The target is the transcriptional repressor SmtB from Desulfovibrio intestinalis.

Target sequence: MPGNVETNPVCCCTIIHQDVVNQVKEGLLSDSSLGEMAELFKCLSDPTRLKVVYALLEAEMCVCDIGALLEMSTPAISHHLKVLRQLKLVTFRRSGKIVYYTIADEHISPILSQALAHIKESDNG

Starting minibinder sequence: RSLAEEFNDNEEDKANVFTYLAIRYYDLADAEEGSEERAEILRDLKEIVRVMRENREAFRRFLARNPSPEDAPFQRFVRRVLRQ

Structure prediction before any mutation:
Amino acid sequence: MPGNVETNPVCCCTIIHQDVVNQVKEGLLSDSSLGEMAELFKCLSDPTRLKVVYALLEAEMCVCDIGALLEMSTPAISHHLKVLRQLKLVTFRRSGKIVYYTIADEHISPILSQALAHIKESDNG
Amino acid sequence: RSLAEEFNDNEEDKANVFTYLAIRYYDLADAEEGSEERAEILRDLKEIVRVMRENREAFRRFLARNPSPEDAPFQRFVRRVLRQ
């Protein structure tokens, strides 16, 4: 006979609290929504793209001025702007030969503000 | 004013033309076939390509100094635009 088993569950299996699992499952976002959110955060996980977003939150900028601010060539920042545009975070307009960029979705501002607030609390600023 | 009439061979103008090429190249992939939006994108692309071909040597040098990390299909398109 095995000894007293109160030290561990009898079956040695993972304990599943099915009522909690079912409750959480019913509230889960769709895989599609989670995928879109994941792509957004993957885009924002790049410090160069963060600099671009922060700059454009301050002002509309032409592509050459963004390059000057970031000390990067225009083709190099064009890639970052393409990624941001695909997620509809920025948009462009053309005035003559000059291409201007602006923030397209203002929801990014409070997202970044909360992330920054979290970082500053961790730094004990 | 058309892009060709305003274009000068300087770094800023080449940067803007190349940026606009990239924008419209990717817009074309998302535009519905037969739509007015697609037709407008194609008109813009034709004008951009014309400017780049009229200034082929300048754009070859610009891109050699400023390589783009764009994907392979776009890079192939740019090479085709700048070819004889």
């Amino acid at each position: 006979m095995p000894g007293n088993v109160e030290t561990n569950p009898v079956c040695c299996c993972t304990i599943i609290h099915q009522d909690v699992v079912n409750q959480v499952k019913e509230g889960l976002l769709s895989d599609s929504s989670l995928g879109e959110m994941a792509e957004l955060f993957k885009c924002l996980s790049d410090p160069t793209r963060l600099k671009v977003v922060y700059a454009l939150l301050e002002a509309e900028m032409c592509v050459c001025d963004i390059g000057a601010l970031l000390e990067m060539s225009t083709p190099a920042i064009s890639h970052h702007l393409k990624v941001l545009r695909q997620l509809k975070l920025v948009t462009f307009r053309r005035s003559g030969k000059i291409v201007y960029y602006t923030i397209a979705d203002e929801h990014i501002s409070p997202i970044l503000s909360q992330a920054l607030a979290h970082i500053k609390e961790s730094d004990n600023g | 004013r058309s892009l060709a009439e305003e274009f000068n061979d300087n770094e800023e103008d080449k940067a803007n033309v190349f940026t606009y090429l990239a924008i419209r190249y990717y817009d074309l992939a998302d535009a519905e076939e037969g739509s007015e939006e697609r037709a407008e994108i194609l008109r813009d692309l034709k004008e951009i390509v014309r400017v780049m071909r009229e200034n082929r040597e300048a754009f070859r040098r610009f891109l050699a100094r400023n390589p783009s990390p764009e994907d392979a299909p776009f890079q192939r398109f740019v090479r085709r635009v700048l070819r004889q």

All structures and binding effects described here, however plausible, are computed predictions rather than measurements.

## Candidate 1

Swapped into the starting design, our first lead, I23->V and D27->Q sharply impair predicted binding. Both sit in the binder's first helix, where I23 rests against target F92 and D27 forms a salt bridge with target R85. Valine is shorter and glutamine is uncharged, so either could be responsible. The model finds no reliable pose, leaving the new contacts unknown.

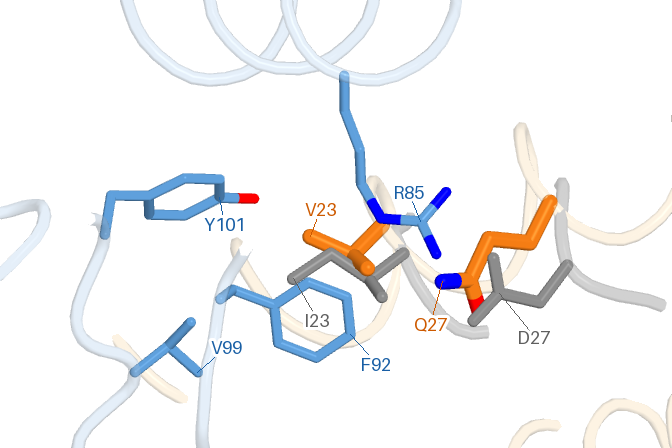
I23->V and D27->Q near target R85, F92, V99 and Y101, with old side chains gray, new ones orange and target residues blue. Throughout, dashed lines are the polar contacts of just the one model drawn; the discussion ignores those that don't recur across predictions.

## Candidate 2

Next comes the variant with D27->W, S68->W and P69->W, whose predicted binding is far weaker than the current lead's. The binder's loop residues S68 and P69 normally touch target P75 and A76. Three bulky rings may crowd the interface, and the salt bridge partner for target R85 is gone, but no dependable pose emerges to check this.

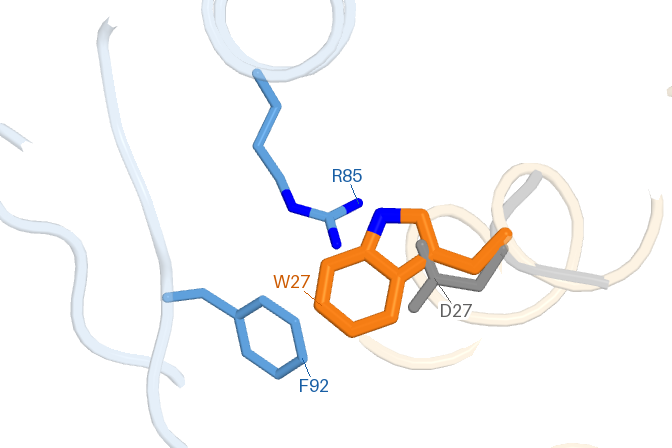
D27->W, laid onto the earlier design's pose, beside target R85 and F92.

## Candidate 3

Consider E12->H, D13->Q and I23->A, which together greatly worsen predicted binding. In the current lead's first helix, E12 touches target C64, D13 pairs with target K97, and I23 meets target F92. Two negative charges and most of a hydrophobic side chain go at once, and the model cannot place the binder with confidence.

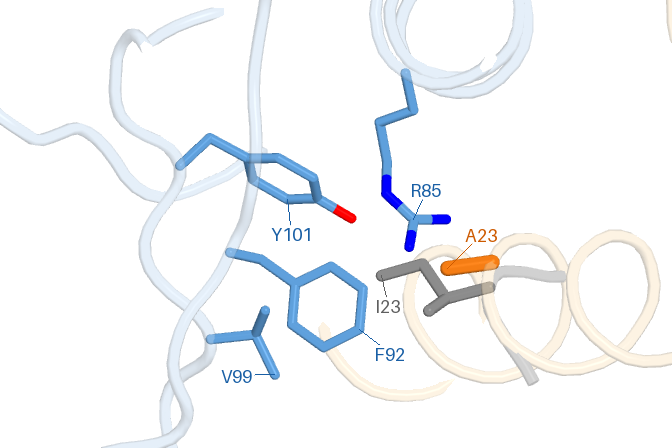
I23->A near target R85, F92, V99 and Y101.

## Candidate 4

With D27->W alone in place, the binder is predicted to bind much worse, again without a trustworthy pose. This isolates position 27. Tryptophan cannot supply the negative charge that complements target R85, though its bulk may contribute too. The change could account for candidate 2 by itself, so that candidate says little about the loop.

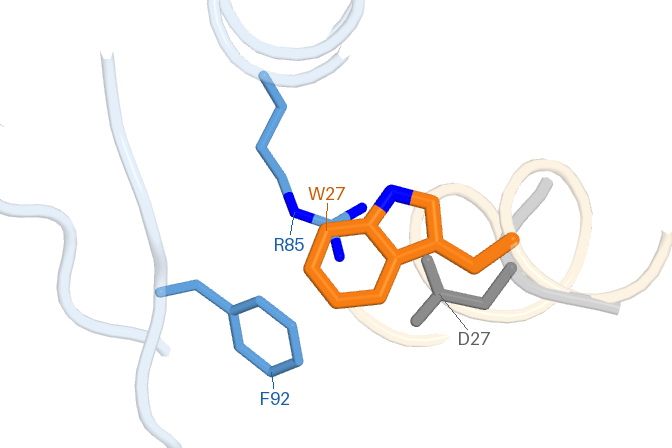
D27->W on the earlier design's pose, with target R85 and F92.

## Candidate 5

Carrying E6->L in its opening loop, the binder matches the current lead in predicted binding. E6 hydrogen-bonds to target K97 through both backbone and side chain. Leucine keeps the backbone bond and leans on target G96 and K97, while binder Y20 loses its hydrogen bond to target R94. The new packing may offset the lost bonds, and the lead stays.

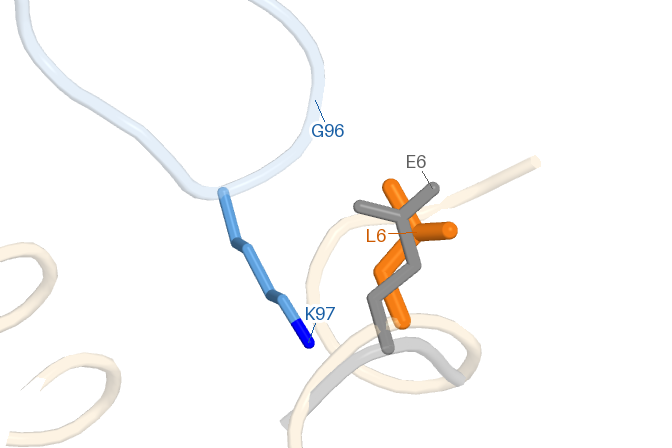
E6->L beside target G96 and K97.

## Candidate 6

With D27->Y and P69->T, the binder is expected to bind far less tightly, and its placement is uncertain. Threonine replaces the proline that touches target A76, while tyrosine removes the charge facing target R85. A third uncharged replacement for D27 suggests that the salt bridge matters, although the loop change confounds this test.

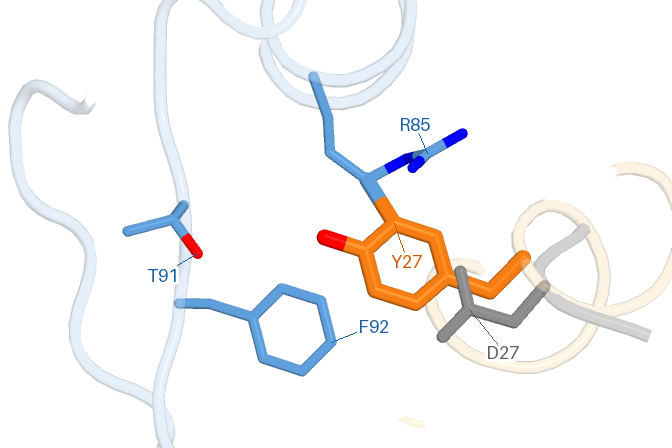
D27->Y near target R85, T91 and F92.

## Candidate 7

Introduced together in the first helix, N16->Y and Y26->W leave predicted binding about the same. Y16 gives up asparagine's hydrogen bond to the target's V99 backbone, but forms one to target R94 and packs against R94, K97 and V99. W26 lies against target K82, as tyrosine did. Binder L3 and E12 lose their contacts, so gains and losses may cancel. Neither change is kept.

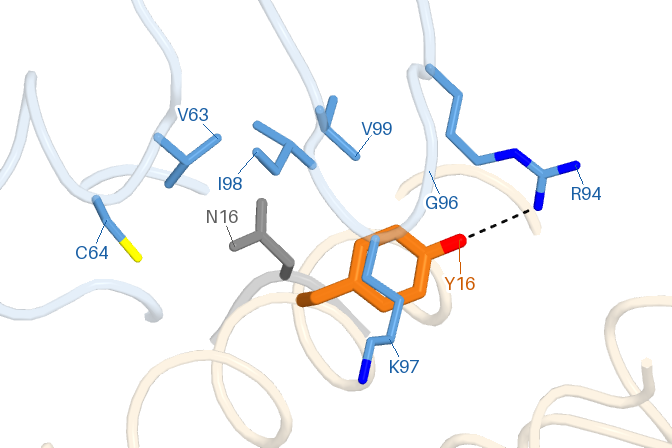
N16->Y among target V63, C64, R94, K97, I98 and V99.

## Candidate 8

The variant assessed here has D27->W and E70->R, and its computed binding falls far below the current lead's. Loop residue E70 normally forms a salt bridge with target K82, which arginine would be expected to repel. No convincing pose results, but D27->W already does that alone, so the arginine's effect is unknown.

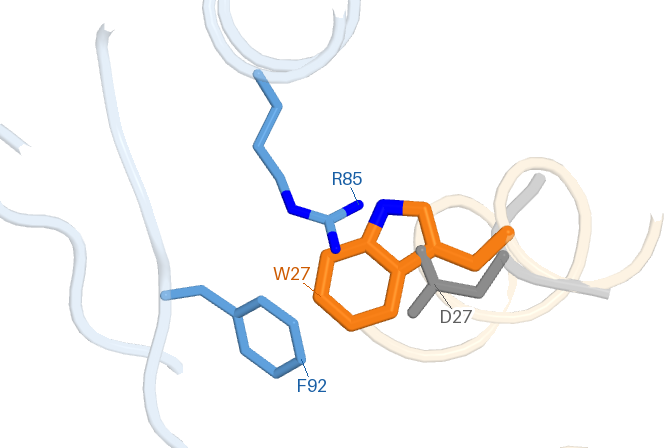
D27->W placed on the earlier design's pose, near target R85 and F92.

## Candidate 9

Take L3->Q, E70->T and D71->S, which make predicted binding much worse and leave the pose unresolved. L3 normally rests on target K97, E70 pairs with target K82, and D71 only grazes that lysine. Removing both acids beside K82 is a plausible cause, though the lost leucine may also count.

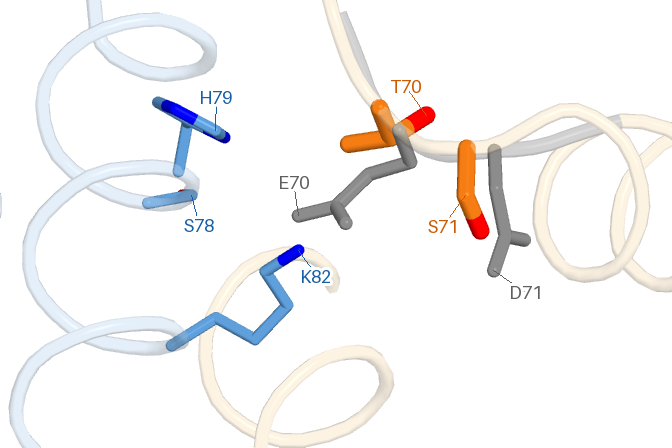
E70->T and D71->S near target S78, H79 and K82.

## Candidate 10

Given E6->D, P69->A and E70->F, the binder is modelled as binding far worse, with no credible pose. The changes shorten the acid beside target K97, remove the proline ring at target A76, and put an uncharged ring opposite target K82. As in candidate 9, the E70 salt bridge is a suspect that cannot be singled out.

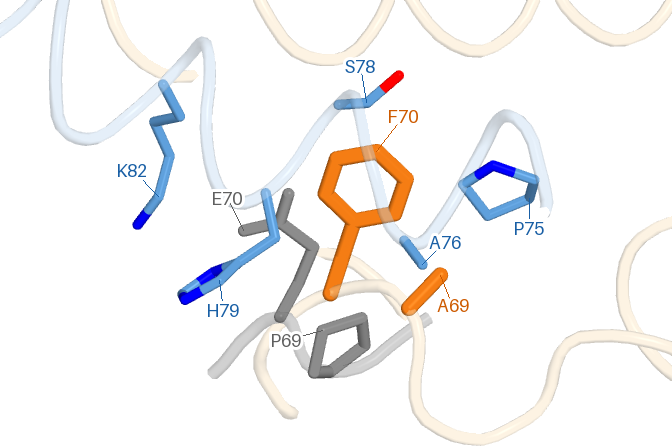
E70->F and P69->A near target P75, A76, H79 and K82.

## Candidate 11

This binder carries L3->W and P69->A, and it outperforms the current lead in predicted binding. Where leucine reached only target K97, W3 also covers target R94; a broad aromatic ring suits such long, positively charged side chains. A69 still touches target A76 and gains a backbone hydrogen bond with target P75, plausibly because alanine has the amide hydrogen that proline lacks. Binder Y20 loses its hydrogen bond to target R94. Both changes enter the lead and share the credit.

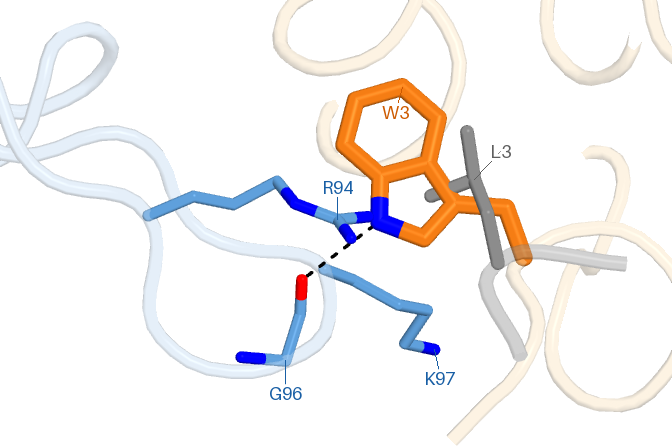
L3->W beside target R94, G96 and K97.

## Candidate 12

With F18->Y in the first helix, the binder is predicted to bind more tightly. The ring still meets target P75 and now reaches target S78. Next door, binder T19 gains packing and a hydrogen bond with S78, although a few contacts elsewhere loosen. The added hydroxyl makes no evident hydrogen bond to the target, so it may help by shifting how the helix sits. The change is carried forward.

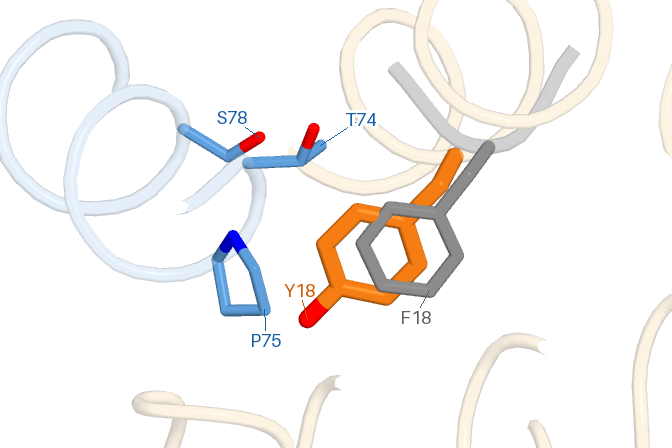
F18->Y near target T74, P75 and S78.

## Candidate 13

Placed in the current lead, E6->D, N10->S and A39->E weaken predicted binding. D6 gains a salt bridge to target K97 but loses the side-chain hydrogen bond to its backbone. Binder positions 10 and 39 make no lasting target contact before or after. Meanwhile, binder Y18 and T19 let go of target S78, undoing the previous gain, which may outweigh the new charge pair.

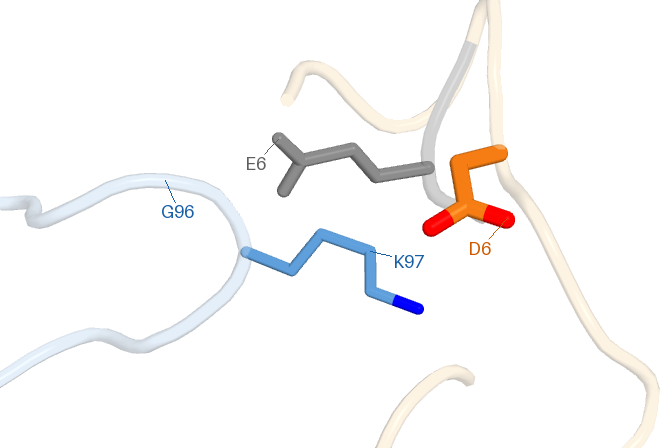
E6->D beside target G96 and K97.

## Candidate 14

For the variant with W3->M, I23->L and E47->D, predicted binding is weaker than the current lead's. M3 keeps only target R94, losing tryptophan's contacts with G96, K97 and V99. L23 keeps target L81, R85 and Y101 but drops K82 and F92. In the second helix, the shorter D47 loses the salt bridge that E47 makes with target R94. Any of these losses could contribute.

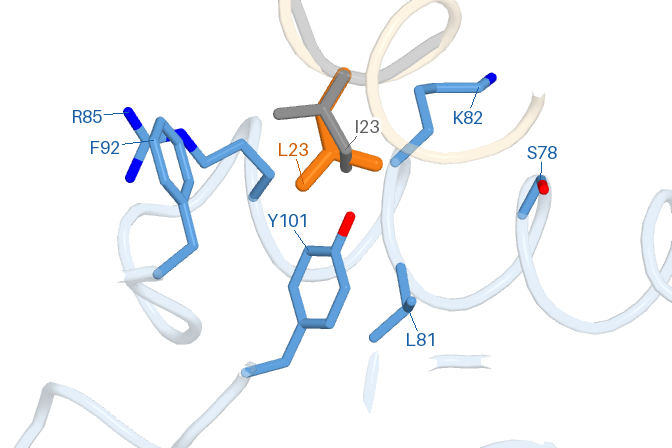
I23->L among target L81, K82, R85, F92 and Y101.

## Candidate 15

Now consider D13->V and E70->Q, which greatly reduce predicted binding. V13 loses both packing and the salt bridge with target K97. Q70 still touches target H79, but loses the hydrogen bond to it and the salt bridge with target K82. Glutamine is nearly glutamate's size, which points toward charge, though the damage cannot be divided between the two sites.

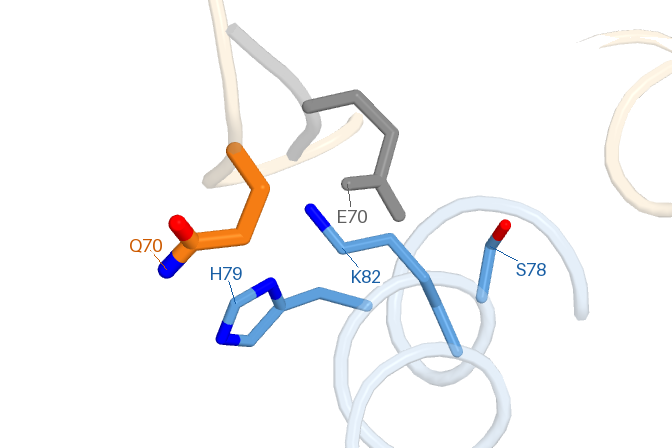
E70->Q near target S78, H79 and K82.

## Candidate 16

With N16->E, Y20->W and A22->V along the first helix, the binder is predicted to bind better. E16 preserves the hydrogen bond to the target's V99 backbone and adds packing against target V63 and I98. W20 covers target F92 and V99, as tyrosine did. V22 rests against target S78 and K82, which alanine only brushed, while binder Y18 leaves target P75. Fuller packing is a reasonable explanation, and all three changes join the lead.

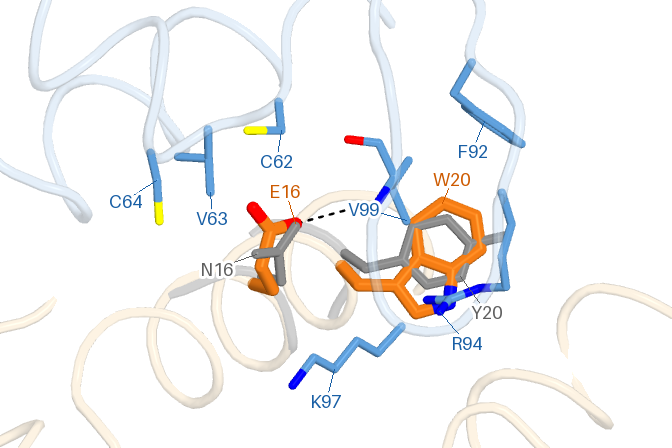
N16->E and Y20->W near target V63, F92, R94, K97 and V99.

## Candidate 17

Bearing E16->N, W20->M and I23->L, the binder is on par with the current lead in predicted binding. N16 retains the hydrogen bond to target V99 but sheds the extra packing. M20 still covers target F92 and V99, and L23 keeps all of isoleucine's partners while adding target K82. Leucine is therefore tolerated in this combination, a caution against blaming it for candidate 14. The lead is unchanged.

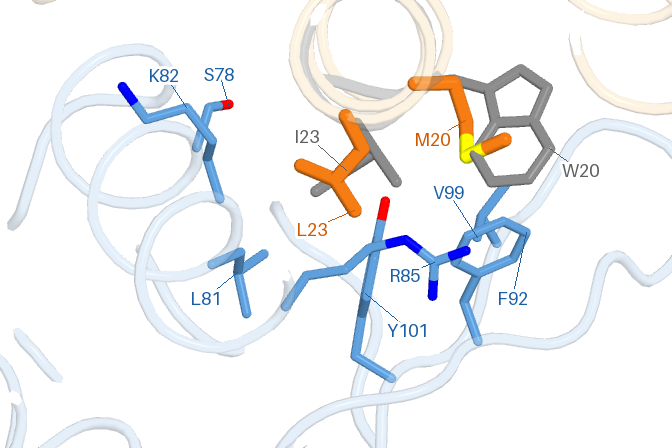
I23->L and W20->M near target L81, K82, R85, F92, V99 and Y101.

## Candidate 18

With T19->I, the binder is expected to bind less tightly. T19 hydrogen-bonds to target S78 and packs against it, V63 and Y101. Isoleucine has no hydroxyl and contacts target V63, T74 and V99 instead, while binder E6, E12 and E16 each lose an interaction. This site seems to favor a small polar side chain over extra hydrophobic bulk, and threonine stays.

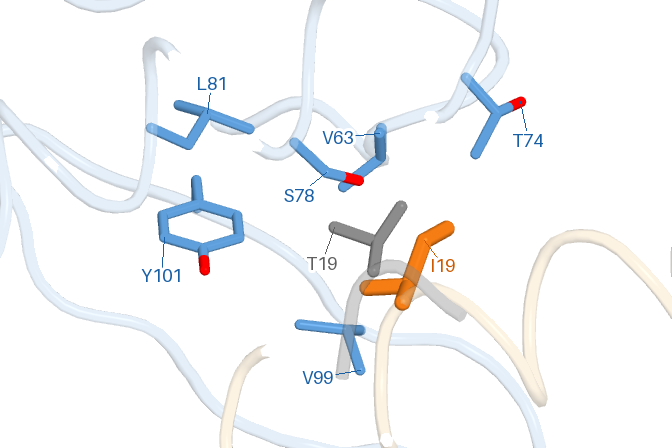
T19->I among target V63, T74, S78, V99 and Y101.

## What the target favors

The best design is candidate 16, which is predicted to bind far better than the start. It carries L3->W, N16->E, F18->Y, Y20->W, A22->V and P69->A.

Final sequence: RSWAEEFNDNEEDKAEVYTWLVIRYYDLADAEEGSEERAEILRDLKEIVRVMRENREAFRRFLARNPSAEDAPFQRFVRRVLRQ

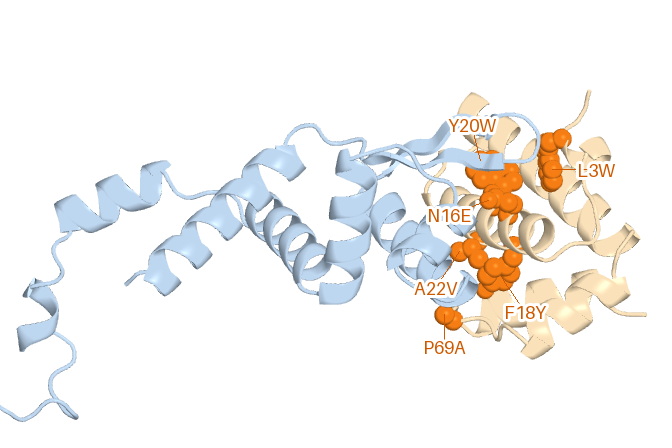
The final complex, with the target pale blue, the binder pale orange and side chains that differ from the start as orange spheres.

The predictions favor acids at binder positions 13, 27 and 70, facing target K97, R85 and K82. Every candidate that removes one fares much worse, although only position 27 is tested alone.

Between these charge pairs, the first helix carries most of the interface. Single changes support tyrosine at 18 and threonine at 19, both against target S78. Combined changes suggest valine at 22, a large hydrophobic residue at 20 over target F92 and V99, and isoleucine or leucine at 23 against target L81, F92 and Y101. In the loops, tryptophan at 3, on target R94 and K97, and alanine at 69, beside target P75, are favored as a pair. Positions 6 and 16 appear more forgiving.

The predictions argue against neutralizing the three acids, putting a bulky ring at 27 or replacing the hydroxyl-bearing T19 with isoleucine. Shrinking position 23 also looks risky, though it is never tested alone.